User: The target is an EthD domain-containing protein from leotiomyceta: MATKEKLLRLTLMQYKNPSLSDEEFQKHWSEHHAPMASGWLARNGIIGYTQYHTPPEKRNLASSLAETVGATVAPFDAYIEFMVHNVEDLWKATSDPEYPVKMQPDEQYMFDHGKMQVTVGWVEVYVQDGKVVNIVDGKSAFTQ

The starting design is an 84-residue minibinder: SEKERILEEVLEFFREVRKKSKGKSPEEAVEILNEALRESPNKKLYNFQMPMMFLLLLIHEGAMTEEQALERLRDVFERWWKHQ

How does it sit on the target?

Reply: All structures and outcomes here are model predictions, untested by experiment. Binder helix 3 forms the middle of the interface, laying mostly nonpolar side chains against a target helix (Val87, Leu90, Trp91, Thr94) and nearby strands (Leu10, Leu12, Val118). Binder helix 2 hydrogen-bonds to the backbone of a target loop at Gly114 and Met116, while helix 4 meets target Trp91, Ser95, Pro100 and Val101.

User: Is the binder variant with Pro26→Phe and Phe54→Val going to bind worse?

Reply: No, it is predicted to bind far better, and becomes the baseline. Pro26 has no stable target contact, whereas Phe26 reaches target Leu10, Val118 and Val120. The smaller Val54 keeps target Leu90 and Trp91 but gives up Leu10 and Thr94. Covering the nonpolar strand surface plausibly helps, though this variant cannot divide the credit between the edits.

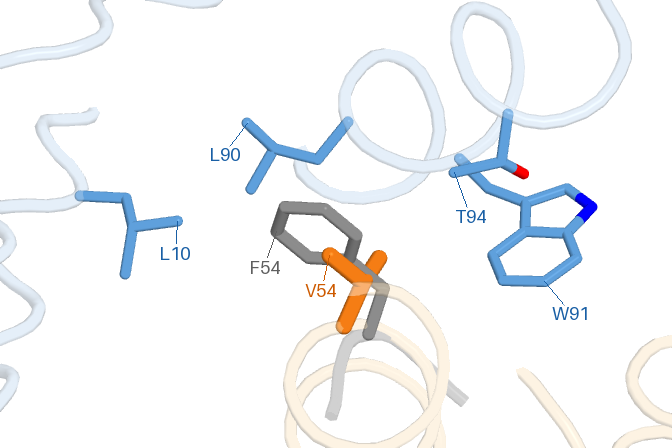
Phe54→Val is shown with the old side chain gray, the new one orange, and target Leu10, Leu90, Trp91 and Thr94 blue. In every panel, a dashed line is a polar contact in that particular model; the discussion ignores those that don't recur across predictions.

User: Characterise the effect of Arg38→Met with Met50→Phe.

Reply: Unfavourable: predicted binding suffers, so the baseline stays. Met38 still touches target Gly114 but lacks arginine's hydrogen bond to its backbone. Phe50 keeps target Leu12 while trading Glu107 and Met116 for Phe82, Thr94 and Tyr99. Either edit could loosen the hold on the target loop.

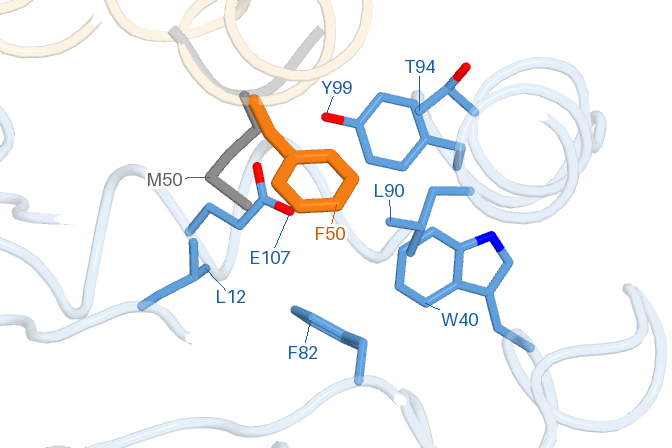
Met50→Phe is shown among target residues including Leu12, Phe82, Thr94, Tyr99 and Glu107.

User: Is Leu57→Asn likely to hurt the interaction?

Reply: Yes, it is predicted to hurt badly, and Leu57 stays. Leucine rests against target Val120; asparagine meets target Val87 instead, and binder Phe26 loses target Leu10. A polar amide probably suits this greasy patch poorly.

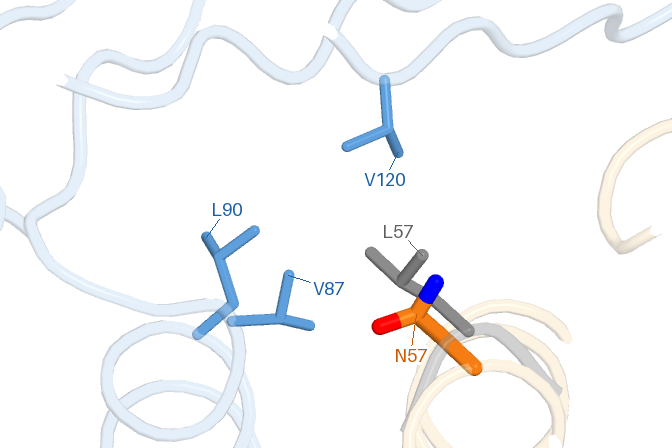
Leu57→Asn appears with target Val87, Leu90 and Val120.

User: With Arg15→Lys, is binding tightened or loosened?

Reply: Seemingly neither, in the prediction, so the edit is not kept. Both side chains are positively charged, and neither makes lasting contact with the target from this site on binder helix 1.

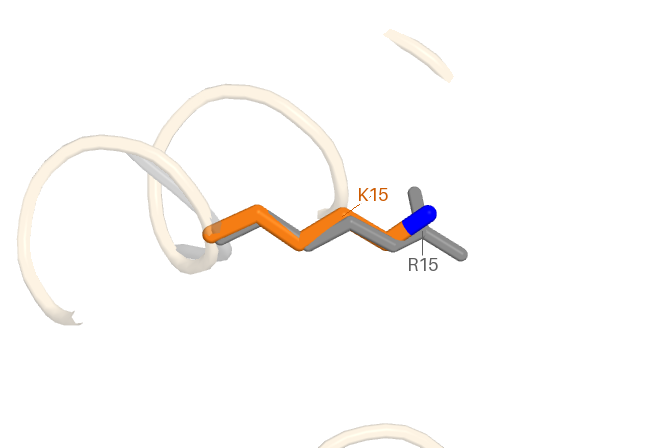
Arg15→Lys is shown with no target residue close enough to draw.

User: Should Val76→Phe be avoided?

Reply: No, it boosts predicted binding and joins the baseline. From helix 4, valine reaches only target Trp91, while phenylalanine also reaches Thr94 and Tyr99. The larger ring likely fills space beside these aromatic residues. Binder Glu27 also gains a hydrogen bond to the backbone of target Val120, and binder Asn47 replaces Tyr46 in bonding to target Gln108.

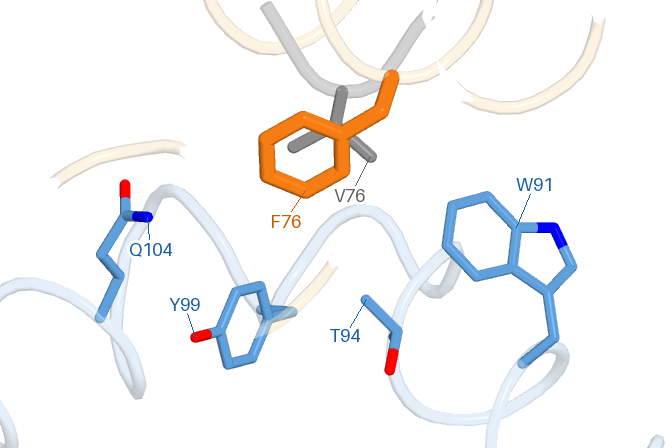
Val76→Phe is drawn beside target Trp91, Thr94, Tyr99 and Gln104.

User: Does Arg72→Phe with Phe76→Val strengthen the binder's hold?

Reply: No, modelled binding gets much weaker, and neither edit is kept. Phe72 touches target Trp91, as arginine does, while Val76 gives up target Thr94 and Tyr99. Undoing the previous gain probably explains part of the drop. Removing the charge at 72 may add to it, but that edit is not isolated.

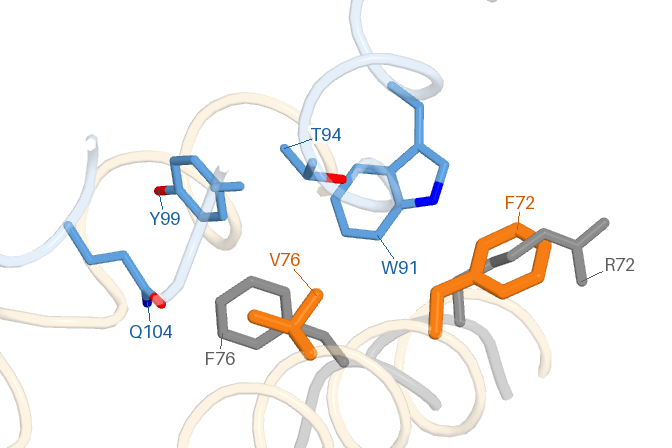
Phe76→Val and Arg72→Phe appear with target Trp91, Thr94, Tyr99 and Gln104.

User: Is the Leu57→Pro variant going to bind worse?

Reply: Yes, far worse by prediction, so the baseline holds. Leucine here contacts target Leu10 and Val120, and proline reaches only target Val87. As with asparagine, losing contact with the strands is a likely cause. Proline may also distort helix 3, since it cannot donate a backbone hydrogen bond.

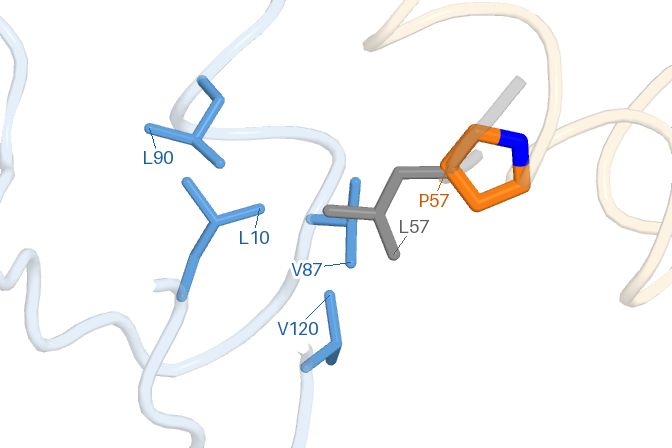
Leu57→Pro is shown with target Leu10, Val87, Leu90 and Val120.

User: Characterise the effect of Phe26→Leu with Asn34→Glu.

Reply: Strongly unfavourable: computed binding falls sharply, and both are set aside. Leu26 retains target Val120 but loses Leu10 and Val118, and binder Glu27 loses its hold on that strand's Thr119 and Val120. Glu34 preserves the hydrogen bond to the backbone of target Met116 and also leans on that residue. The contacts point toward position 26, though the pair alone cannot settle it.

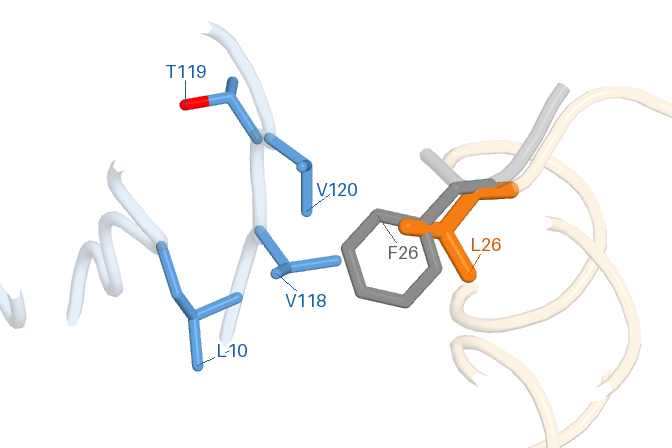
Phe26→Leu is drawn with target Leu10, Val118, Thr119 and Val120.

User: Is Met50→Arg likely to hurt the interaction?

Reply: No, the predicted interaction stays about the same, and the baseline keeps Met50. Methionine lies against target Tyr99 and Met116; arginine instead hydrogen-bonds to target Gln14 and forms a salt bridge with Glu107. These polar contacts may just repay the lost packing and the cost of partly burying a charge.

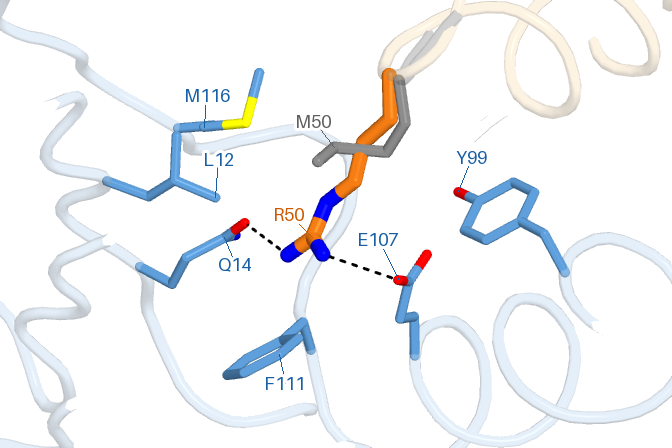
Met50→Arg is shown among target residues including Gln14, Tyr99, Glu107 and Met116.

User: With Val30→Ile and Tyr46→His, is binding tightened or loosened?

Reply: Loosened, by the look of the prediction, so neither carries forward. Ile30 touches target Val118 just as valine does, but His46 loses tyrosine's contacts with target His113 and Gly114. The smaller ring may fall short of the loop, although extra bulk at 30 could also matter.

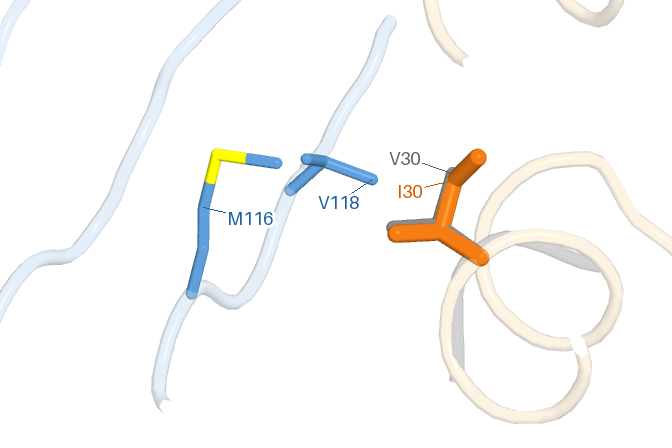
Val30→Ile appears beside target Met116 and Val118.

User: Should Val30→Tyr be avoided?

Reply: Yes, predicted binding drops, and Val30 stays. Tyrosine keeps target Val118, adds Met116 and Gln117, and hydrogen-bonds to the Met116 backbone. However, binder Phe26 loses target Leu10, and binder Glu27 loses target Thr119 and Val120. The bulky ring seems to win its contacts at its neighbours' expense.

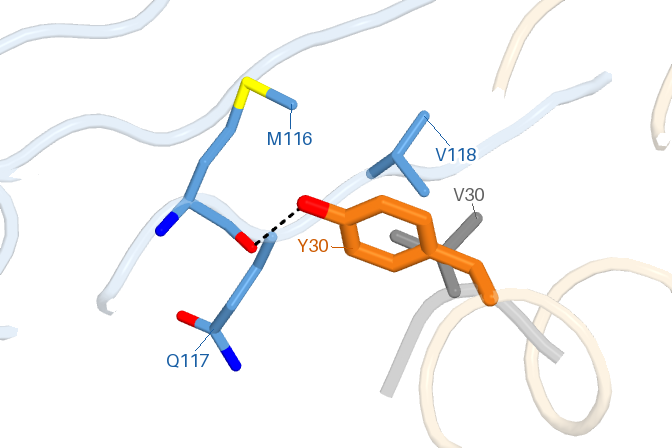
Val30→Tyr is shown with target Met116, Gln117 and Val118.

User: Does Gln49→Val strengthen the binder's hold?

Reply: No, computed binding stays roughly where it is, and the baseline is unchanged. Glutamine hydrogen-bonds to the backbone of target His113 and rests on Met116, while valine only grazes both. That bond may be worth little overall, perhaps because water can replace it.

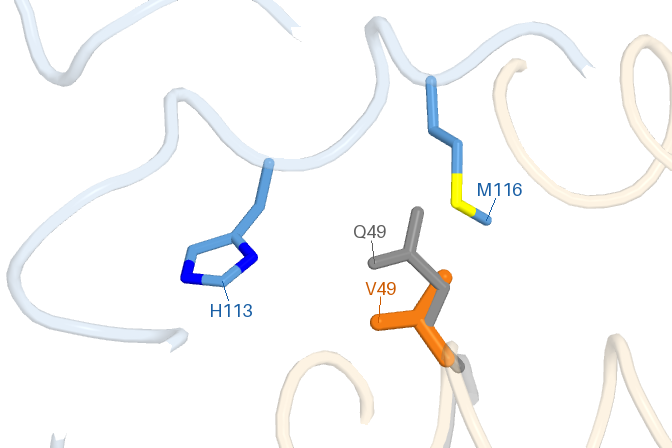
Gln49→Val is drawn beside target His113 and Met116.

User: Is the His83→Gln variant going to bind worse?

Reply: No, it is expected to bind about equally, and His83 remains. Both side chains touch target Val101 from the end of helix 4, so this contact apparently does not need a ring.

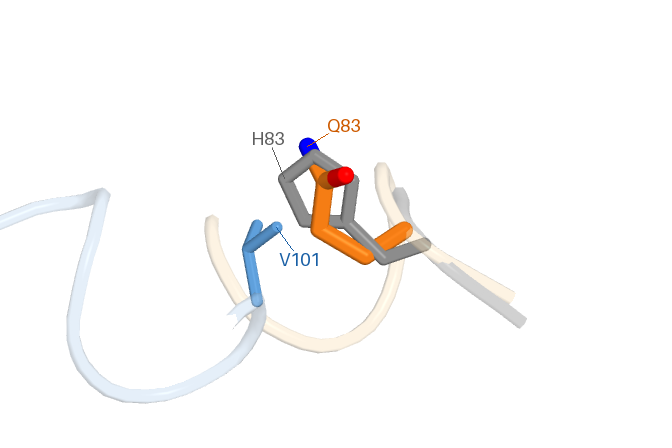
His83→Gln appears next to target Val101.

User: Characterise the effect of Phe26→Leu alone.

Reply: Very unfavourable: predicted binding suffers greatly, so Phe26 stays. Leucine keeps target Val118 and Val120 but misses Leu10, and binder Glu27 loses its hydrogen bond to target Val120. This edit thus suffices for a large loss without Asn34→Glu. Since leucine is also hydrophobic, the ring's reach and broad face probably make the difference.

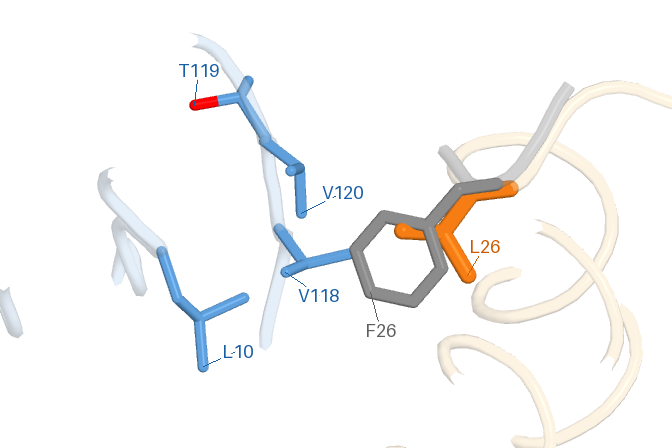
Phe26→Leu is shown against target Leu10, Val118, Thr119 and Val120.

User: Is Arg79→Leu likely to hurt the interaction?

Reply: No, it is predicted to help, and it enters the baseline. Leucine gives up arginine's hydrogen bond to the backbone of target Ser95, but still touches that residue and adds target Pro97 and Pro100. Binder Phe76 now reaches target Pro100 too. Proline rings offer nonpolar surface, which likely suits leucine better than a long, charged side chain.

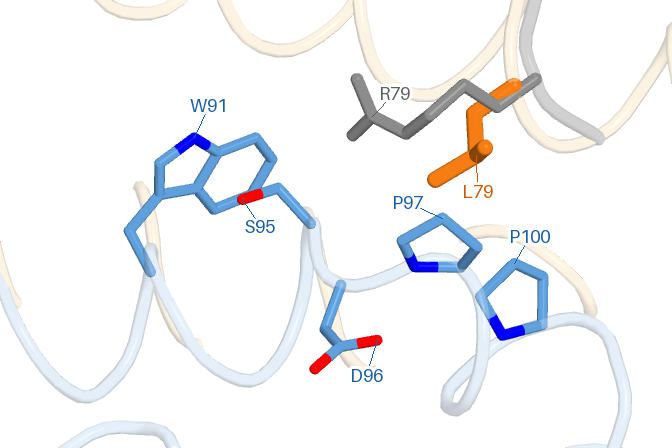
Arg79→Leu is drawn with target Trp91, Ser95, Asp96, Pro97 and Pro100.

User: With Pro51→Leu and His83→Tyr, is binding tightened or loosened?

Reply: Greatly loosened, according to the model, and neither is kept. Pro51 touches target Trp91 and Thr94, whereas leucine keeps only Thr94; binder Leu55 also loses target Trp91. Tyr83 retains target Val101 and adds Pro97. Leu51 may unseat helix 3 from the tryptophan, but the effects of the two edits cannot be separated.

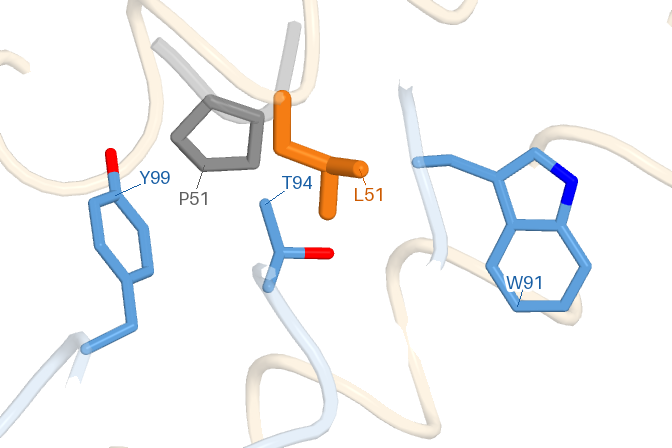
Pro51→Leu appears with target Trp91, Thr94 and Tyr99.

User: Should Glu27→Asn be avoided?

Reply: Yes, modelled binding drops, so Glu27 stays. Glutamate lies against target Thr119 and hydrogen-bonds to the backbone of Val120, while asparagine merely brushes that strand. Binder Phe26 and Leu57 both lose target Leu10 as well. The shorter side chain probably cannot span the gap to the backbone.

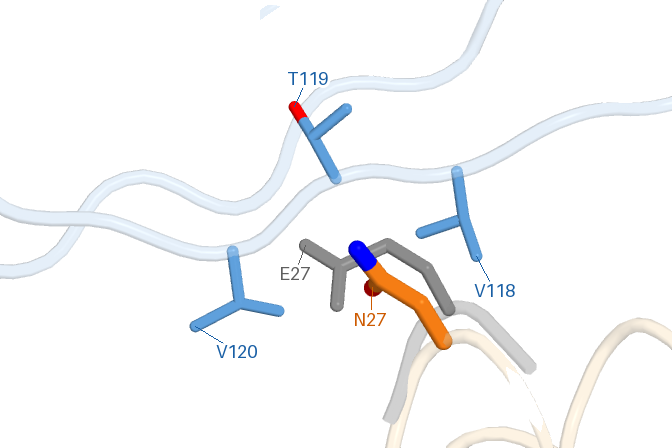
Glu27→Asn is shown beside target Val118, Thr119 and Val120.

User: Which design comes out best overall?

Reply: The baseline carrying Pro26→Phe, Phe54→Val, Val76→Phe and Arg79→Leu. It is predicted to bind far better than the start, with a confidently modelled interface.

Its sequence is: SEKERILEEVLEFFREVRKKSKGKSFEEAVEILNEALRESPNKKLYNFQMPMMVLLLLIHEGAMTEEQALERLRDFFELWWKHQ

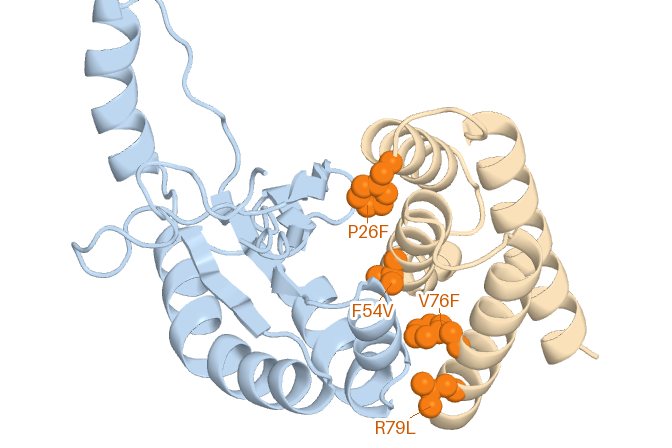
The whole final complex is shown with the target pale blue, the binder pale orange, and side chains that differ from the start as orange spheres.

User: What does this target want from a binder?

Reply: The predictions favour nonpolar cover on two surfaces. On the target strands around Leu10, Val118 and Val120, they favour an aromatic ring at binder position 26, leucine at 57 and a compact valine at 30, with Glu27 long enough to bond to the strand backbone. On the target helices, they favour binder Phe76 against target Trp91 and Tyr99, and binder Leu79 against target Pro97 and Pro100.

Binder Arg38 and Tyr46 at the target loop, and binder Pro51, Val54 and Arg72 around target Trp91, are reasonable to keep, though the evidence comes only from paired edits. Binder positions 15, 49, 50 and 83 each tolerate the single edit tried.

The predictions argue against a polar residue or proline at 57, shorter side chains at 26, 27 or 76, and a bulky ring at 30, where added contacts come with a poorer fit for its neighbours.